Substitutions in a helical minibinder against chemotaxis protein CheY

The starting design was a 65-residue minibinder of three helices, modelled against the chemotaxis protein CheY from Nitrobacteraceae. It lay across a helix of the target and reached into the neighboring loops.

Target sequence: MLNGSDPKTVVLVVEDEALLRMDAVDTIREAGFAVVEAADADAAIALIEGGNDIALVFTDLQLPGSMDGLTLAAAIKQRWPALKVIATSGDHDGGSAGRLPTGEPLLVKPYSNETLKRAIREAIDAG

Starting binder sequence: SALEMARRLAGVFRRMVREGMIRDPREYIEELKEELRAPGSRISPRLAEAAREELLKALEELERQ

The predicted pose of the binder on its target:
């Protein structure tokens, strides 16, 4: 049951595959956050520019279109340095994970609901 | 684990099918598996195979109802 008097922190989910996107959205809403969705980096940037007051971006590294998720994370760091970013990717790197070269947290699939929820809470609380 | 996430994805899939979001669920499962295994895939081959199996189970259960 939602309490209509409590403003929710907004998380942007960037994922082009609907099943994976809805899974992430469900998990993030269960943690108590509002969610806006984008299927690619261009849509994500438009939402950030549109004044949606987004606190954190959760993005897949593999995105179709003009910009992959690593490029998106770098653009966000440059243009909105206070905006937090968490990345996710497949297990093609042998399972080693933790952070992108630029410092953002990286969640390698498969990840548990609790791992995603904790990552988001920690990123938001840090800033 | 791969199985735990695959079961979570199967739950989402059941909701998508029930809500009419997927026109051909069997075709969706086959296309999803191939798309997710492509080079630079957003999930591992083990997760992709586990997800296919759990989604098929979910679809079979829905078809019996």
């Amino acid at each position: 049951m939602l309490n209509g008097s409590d403003p929710k922190t907004v998380v942007l989910v960037v994922e082009d595959e609907a099943l994976l996107r809805m899974d992430a959205v469900d998990t993030i809403r269960e943690a108590g956050f509002a969610v806006v969705e984008a299927a690619d980096a261009d849509a994500a940037i438009a939402l950030i520019e549109g004044g949606n007051d987004i606190a954190l971006v959760f993005t897949d590294l593999q995105l179709p279109g003009s910009m992959d998720g690593l490029t998106l994370a770098a653009a966000i760091k440059q243009r909105w340095p206070a905006l937090k970013v968490i990345a996710t990717s497949g297990d093609h790197d042998g399972g080693s994970a933790g952070r992108l070269p630029t410092g953002e947290p990286l969640l390698v699939k498969p990840y548990s609901n609790e791992t995603l929820k904790r990552a988001i809470r920690e990123a938001i609380d840090a800033g | 684990s791969a199985l735990e996430m695959a079961r979570r994805l199967a739950g989402v899939f059941r909701r998508m099918v029930r809500e009419g979001m997927i026109r051909d669920p069997r075709e969706y499962i086959e296309e999803l598996k191939e798309e997710l295994r492509a080079p630079g895939s957003r999930i591992s081959p083990r997760l992709a195979e586990a997800a296919r199996e759990e989604l098929l189970k979910a679809l079979e259960e829905l078809e019996r109802q």

All structures and outcomes described here came from computational prediction, and none was confirmed by experiment.

The binder's first helix placed Leu9, Val12 and Met16 on a nonpolar patch formed by target Leu19, Leu20 and Met22, while binder Met5 lay against target Lys109, Pro110 and Tyr111. Binder Arg8 and Arg15 formed salt bridges with target Asp23 and Asp26, respectively. The second helix passed target Asp16 and Glu17. From the third, Arg42 paired with target Glu15 and Asp16, and Leu47 rested on target Pro110. Each step applied substitutions to the incumbent, the best design up to that point, and was compared with it.

In step 1, E35R/L47F/E54Q scored above the starting design and became the incumbent. Binder Glu35 had sat near the like charge of target Asp16, whereas Arg35 formed a salt bridge with target Glu17. Phe47 kept the contact with target Pro110, and position 54 had no steady target contact in either form. Binder Leu36 gained packing on target Leu20, while Arg42 lost its salt bridges. Replacing repulsion with attraction is a plausible source of the gain, although the three substitutions were not separated.

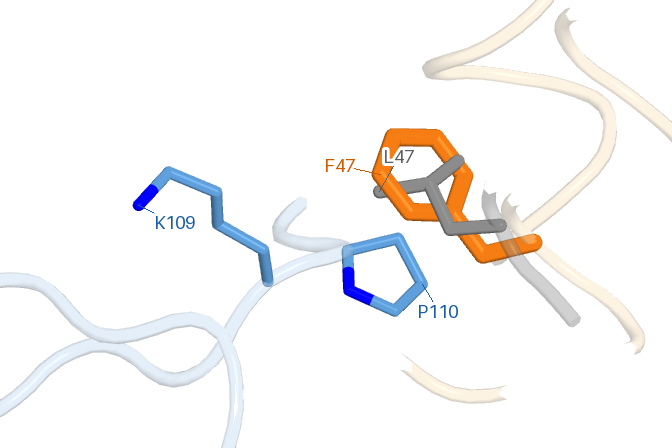
L47F beside target Lys109 and Pro110, with the old side chain in gray, the new one in orange and target residues in blue. Each close-up shows one of several predicted models, with close polar atoms joined by dashes; the description keeps to bonds found in a majority of the models.

In step 2, M5Q/R42E/S44A came out far behind in the prediction, and the pose shifted. Gln5 kept none of the methionine's packing on target Lys109, Pro110 and Tyr111. Binder Arg42 had only grazed target Gly90 and Asp91, and neither Glu42 nor either residue at position 44 made steady contact. Binder Arg8 also lost its hydrogen bond to the target Tyr111 backbone, and Arg35 its salt bridge. Lost nonpolar packing and an added carboxylate near an acidic surface may both have contributed.

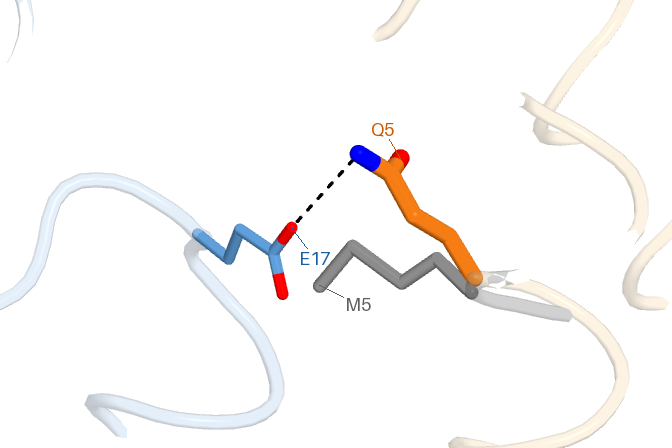
M5Q with target Glu17, the old binder laid onto the new pose.

Step 3, F13M, scored level with the incumbent, which was retained. Both side chains made only marginal contact with target Leu19, and small packing gains elsewhere in the binder were accompanied by small losses. The aromatic ring seemed to add little to the interface.

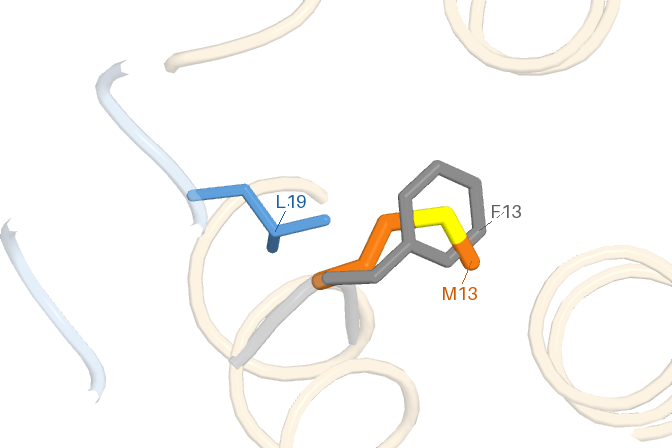
F13M next to target Leu19.

R8Q/R15A/R35E, in step 4, scored far below the incumbent, and the binder could no longer be placed reliably. The three arginines had formed salt bridges with target Asp23, Asp26 and Glu17, and Arg8 had also hydrogen-bonded to target Asn113 and the Tyr111 backbone. Removing three positive charges and adding a negative one probably left the binder poorly matched to this acidic face.

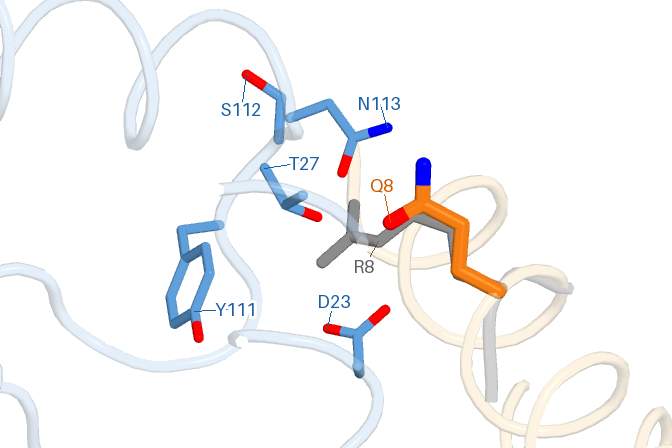
R8Q laid onto the earlier pose, with target Asp23, Tyr111 and Asn113 among the residues drawn.

Step 5 introduced L9G/R35M/R42S, which also fell far behind and gave no dependable pose. Binder Leu9 had packed against target Leu19, Leu20 and Asp23; glycine offers no side chain for this and tends to destabilize helices. Methionine could not reproduce the ion pair of Arg35 with target Glu17. Arg42 had been only lightly engaged, so the other two substitutions are the likelier causes.

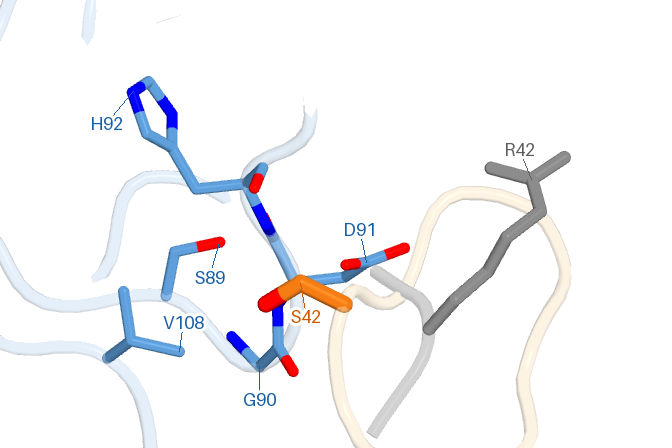
R42S laid onto the earlier pose, near target Gly90, Asp91 and His92.

In step 6, P39A/G40W/I43K scored below the incumbent. Trp40 packed on target Gly90 and Lys109, where the glycine had only brushed target Gln62. Lys43 exchanged the isoleucine's contact with target Gly90 for packing on His92 and a salt bridge with Asp93. Position 39 lost a backbone hydrogen bond to target Gln62. The new contacts did not bring a better result, perhaps because a bulky residue in place of glycine strained the binder's loop.

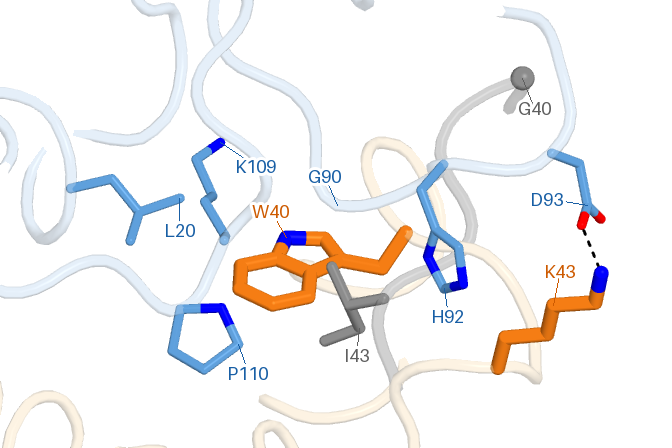
I43K and G40W with target Gly90, His92, Asp93 and Lys109, the old binder laid onto the new pose.

With R8N/R15L in step 7, the design came out far behind, and its position on the target was uncertain. Asparagine is short and neutral, ill suited to linking target Asp23, Tyr111 and Asn113 as Arg8 had, and leucine cannot form a salt bridge with target Asp26. Because Arg35 was retained this time, the result pointed to the two arginines of the first helix, without showing which mattered more.

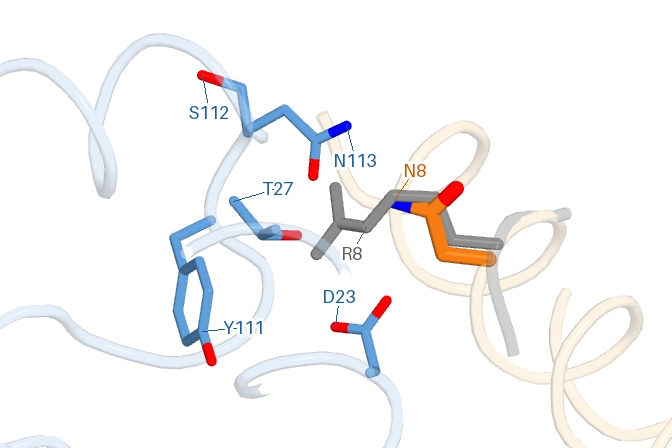
R8N laid onto the earlier pose, facing target Asp23, Tyr111 and Asn113.

F13L, in step 8, made no appreciable difference and was not kept. Like phenylalanine and methionine, leucine only skimmed target Leu19. Binder position 13 thus appeared peripheral and tolerant of different sizeable nonpolar side chains.

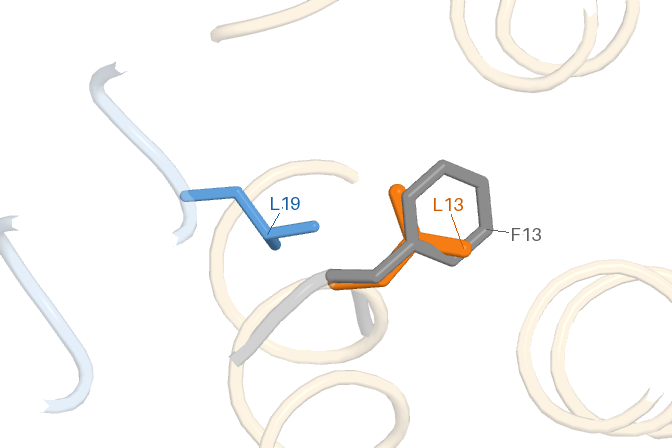
F13L next to target Leu19.

In step 9, V12A scored below the incumbent. Valine had packed on target Leu19, Met22 and Asp23, but alanine reached only Met22. Binder Arg15 gained a contact with that same methionine, evidently without compensating. As a single substitution, this suggested that the valine's two additional methyl groups filled useful space against the target helix.

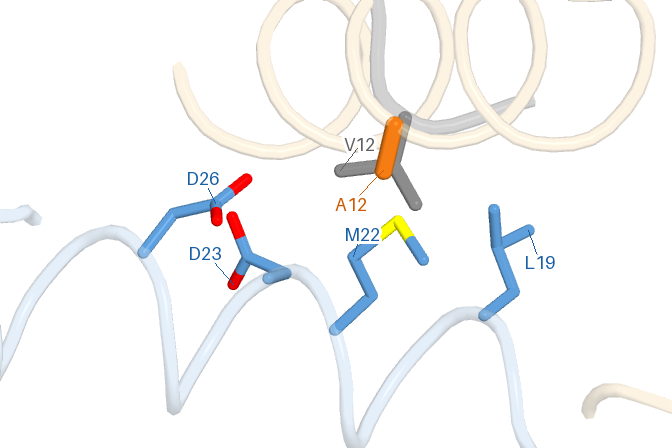
V12A against target Leu19, Met22, Asp23 and Asp26.

Step 10, R15I/G40T/F47I, ended far behind in the prediction, with no well-defined pose. It removed the side chain that paired with target Asp26, replaced a loop glycine that had lain just beside target Gln62, and exchanged the ring on target Pro110 for a smaller, branched group. Any of these could have been costly, although every variant lacking binder Arg15 had by then fared very poorly.

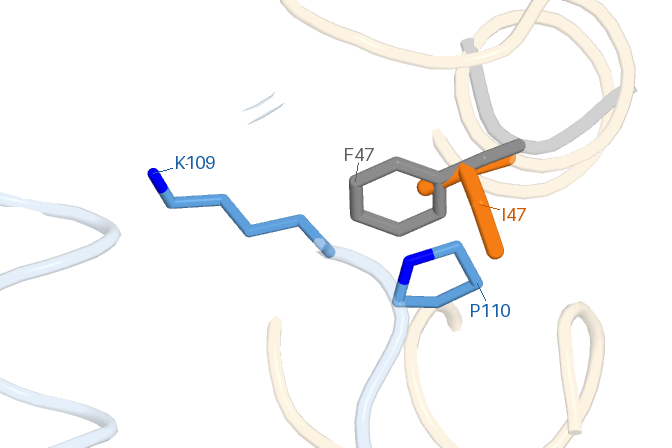
F47I laid onto the earlier pose, beside target Lys109 and Pro110.

F47D alone, in step 11, scored far below the incumbent. Phenylalanine had packed on target Pro110, which aspartate scarcely reached, and binder Met5 lost its contact with target Tyr111. Binder Arg42 regained salt bridges with target Glu15 and Asp16, but these did not rescue the design. A proline ring offers a nonpolar surface, so a short, charged side chain was probably a poor partner for it.

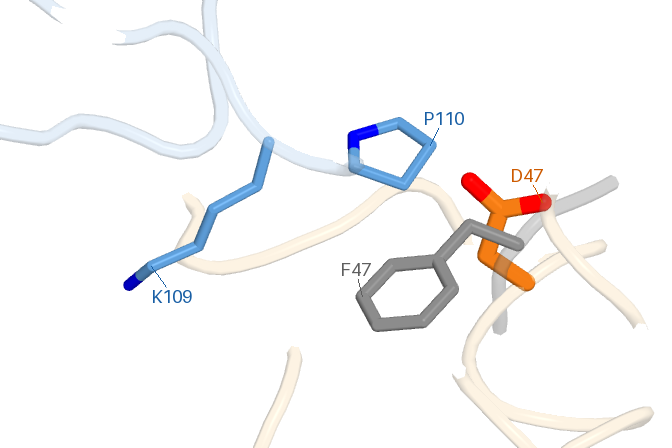
F47D beside target Lys109 and Pro110.

In step 12, M5Q/I43A came out behind. Gln5 still touched target Pro110 and hydrogen-bonded to the Tyr111 backbone, but lacked the methionine's broader packing across target residues 109 to 111. Ala43 largely withdrew from target Gly90. Together with step 2, this suggested that position 5 preferred a nonpolar side chain, although M5Q was never tested alone.

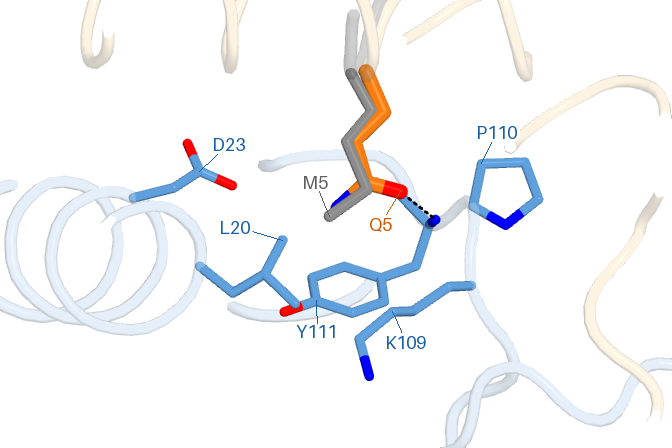
M5Q with target Lys109, Pro110 and Tyr111 among the surrounding residues.

Y28A/R35I/F47E, in step 13, scored far below the incumbent and yielded no reliable placement. Binder Tyr28 had hydrogen-bonded to target Glu17 and packed on Leu19, while Arg35 had paired with the same glutamate. Neither alanine nor isoleucine could supply those polar interactions. The variant also put a carboxylate at position 47, which by analogy with step 11 may have accounted for much of the loss.

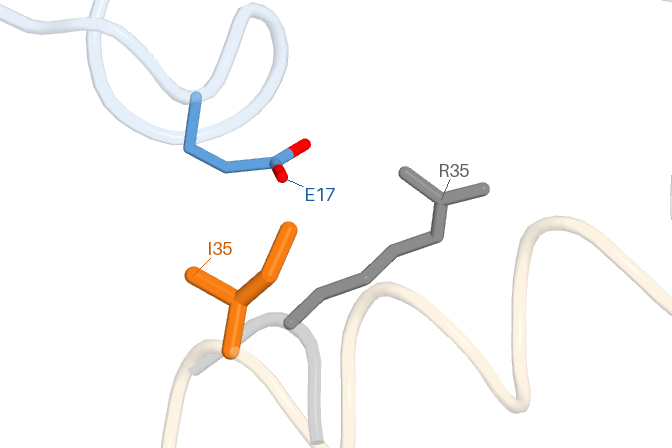
R35I laid onto the earlier pose, near target Glu17.

In step 14, P39A/P45K came out ahead and became the incumbent. Position 39 traded its backbone hydrogen bond to target Gln62 for a slight contact with target Asp91, position 45 had no steady target contact before or after, and binder Ile43 left target Gly90. These contacts did not explain the gain. Removing two prolines may have relaxed the helices flanking the binder's loop, or the added positive charge may have suited the acidic target. P39A had also been present in step 6, so its effect could not be judged apart from the accompanying substitutions.

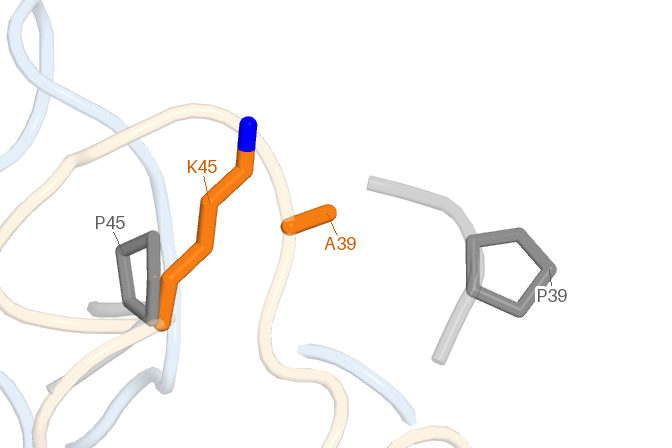
P39A and P45K, the old binder laid onto the new pose, with no target residue close enough to be drawn.

Step 15, L9K/M21L, scored far below this incumbent. Lys9 retained packing on target Leu19 and Leu20 and formed a salt bridge with Asp23. However, Leu21 made only slight contact with target Met22, where the methionine had packed, and binder Met5 lost target Lys109 and Tyr111. Placing a charge among the interface leucines and next to binder Arg8 may have cost more than the new ion pair returned.

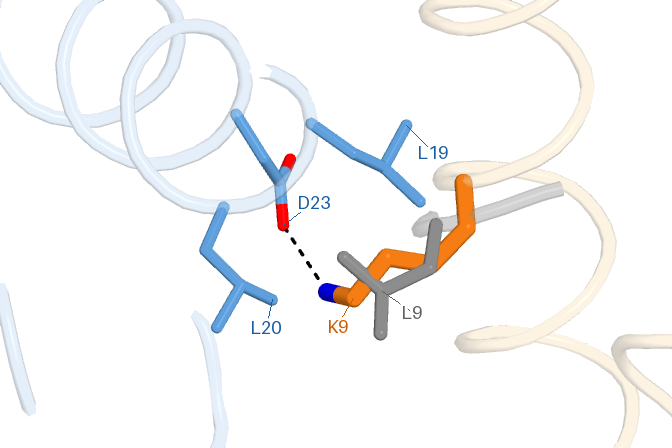
L9K against target Leu19, Leu20 and Asp23.

M16F/R35Q/F47L, in step 16, fell far behind and shifted the pose. Binder Phe16 touched the same target residues as the methionine had, Ala18, Leu19 and Met22. Gln35 remained against target Glu17 without the salt bridge, and Leu47 kept target Pro110 but not Lys109. Binder Met21 also lost target Met22. The missing charge and the smaller side chain at position 47 were plausible causes, though the rigid ring at position 16 could also have displaced the binder.

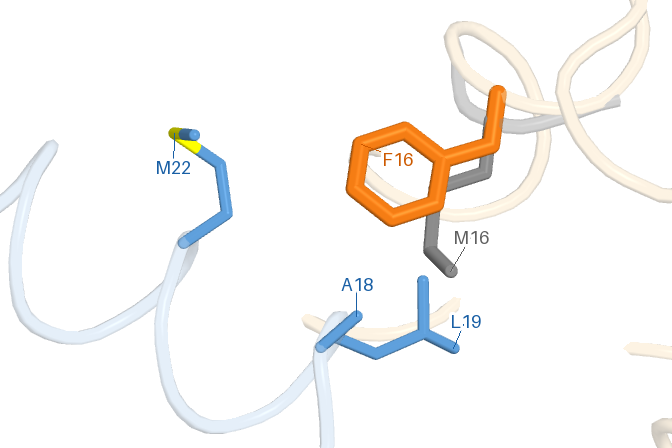
M16F against target Ala18, Leu19 and Met22.

In step 17, I43T scored above the incumbent and replaced it. Isoleucine had made only a glancing contact with target Pro110, whereas threonine packed on target Asp91. Binder Leu32 gained packing on target Glu17 and Leu19, and Arg35 moved its salt bridge from target Glu17 to Glu15. A small, polar, branched side chain may have suited the Asp91 loop and allowed the second helix to settle more closely.

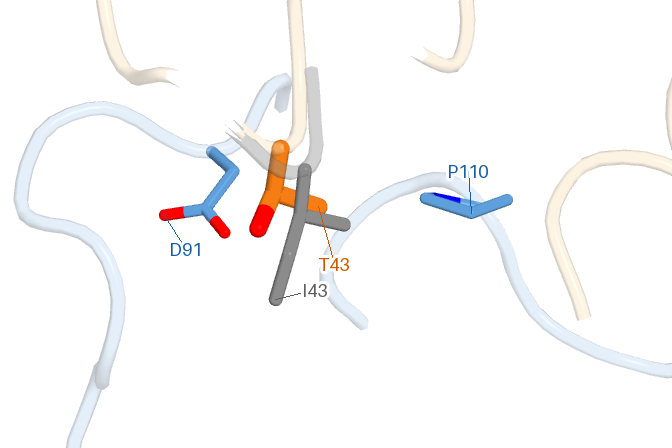
I43T with target Asp91 and Pro110.

E4D/Y28V, in step 18, scored about even with the incumbent and was not adopted. The shorter Asp4 lost the contact that Glu4 had made with target Ser112. Val28 still packed on target Leu19 but could not hydrogen-bond to Glu17. Elsewhere, binder Met16 lost packing, while Phe13 gained contact with target Leu19 and Arg35 hydrogen-bonded to the target Gln62 backbone. Neither the tyrosine's hydrogen bond nor the Ser112 contact appeared essential in this setting.

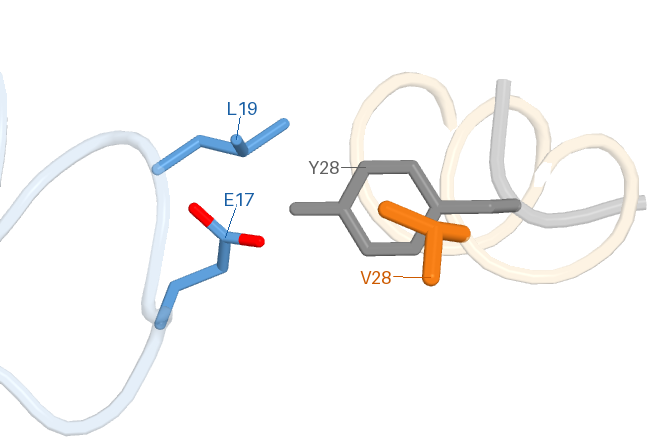
Y28V beside target Glu17 and Leu19.

In step 19, L36P came out far behind in the prediction. Leucine had packed on target Leu20, and proline made no steady contact. Binder Leu32 lost target Leu19, Arg35 lost a salt bridge with target Asp60, and Ala39 lost target Gly90, with a few new contacts arising from the third helix. Proline lacks the backbone hydrogen that a helix uses for bonding, so it probably distorted the second helix as well as removing a nonpolar contact.

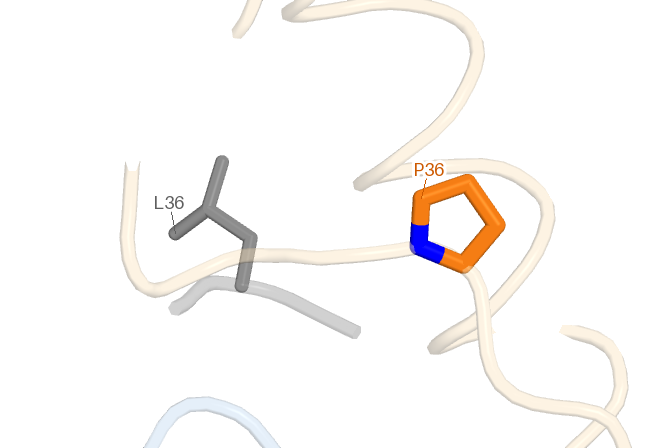
L36P, the old binder laid onto the new pose, with no target residue near enough to be drawn.

The best design overall was that of step 17, carrying E35R/P39A/I43T/P45K/L47F/E54Q. It scored far above the starting design, and its interface was predicted with confidence.

Final binder sequence: SALEMARRLAGVFRRMVREGMIRDPREYIEELKERLRAAGSRTSKRFAEAAREQLLKALEELERQ

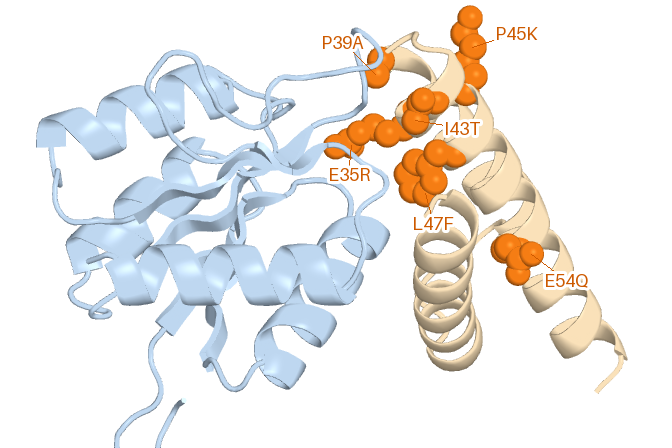
The final complex, with the target in pale blue, the binder in pale orange and side chains that differ from the start as orange spheres.

Overall, the predictions favored a nonpolar center bordered by positive charge. Binder Leu9, Val12, Met16, Leu32 and Leu36 covered the patch of target Leu19, Leu20 and Met22, while Met5 and Phe47 covered target Lys109 and Pro110. Arginines at binder positions 8 and 15 met target Asp23 and Asp26, and Arg35 in the final model paired with target Glu15, Asp16 and Asp60. The small residues Ala39, Ser41, Thr43 and Ser44 lay along the target's Asp91 loop. Positions 13 and 28 accepted the sizeable or branched nonpolar replacements tried in steps 3, 8 and 18.

Single substitutions gave the clearest guidance: the predictions favored valine over alanine at position 12 and threonine over isoleucine at 43, and strongly disfavored proline at 36 and aspartate at 47. Combined substitutions argued, less directly, against removing the interface arginines, placing glycine or lysine at position 9, or making position 5 polar. Additional salt bridges did not make up for a disturbed nonpolar contact surface in these models.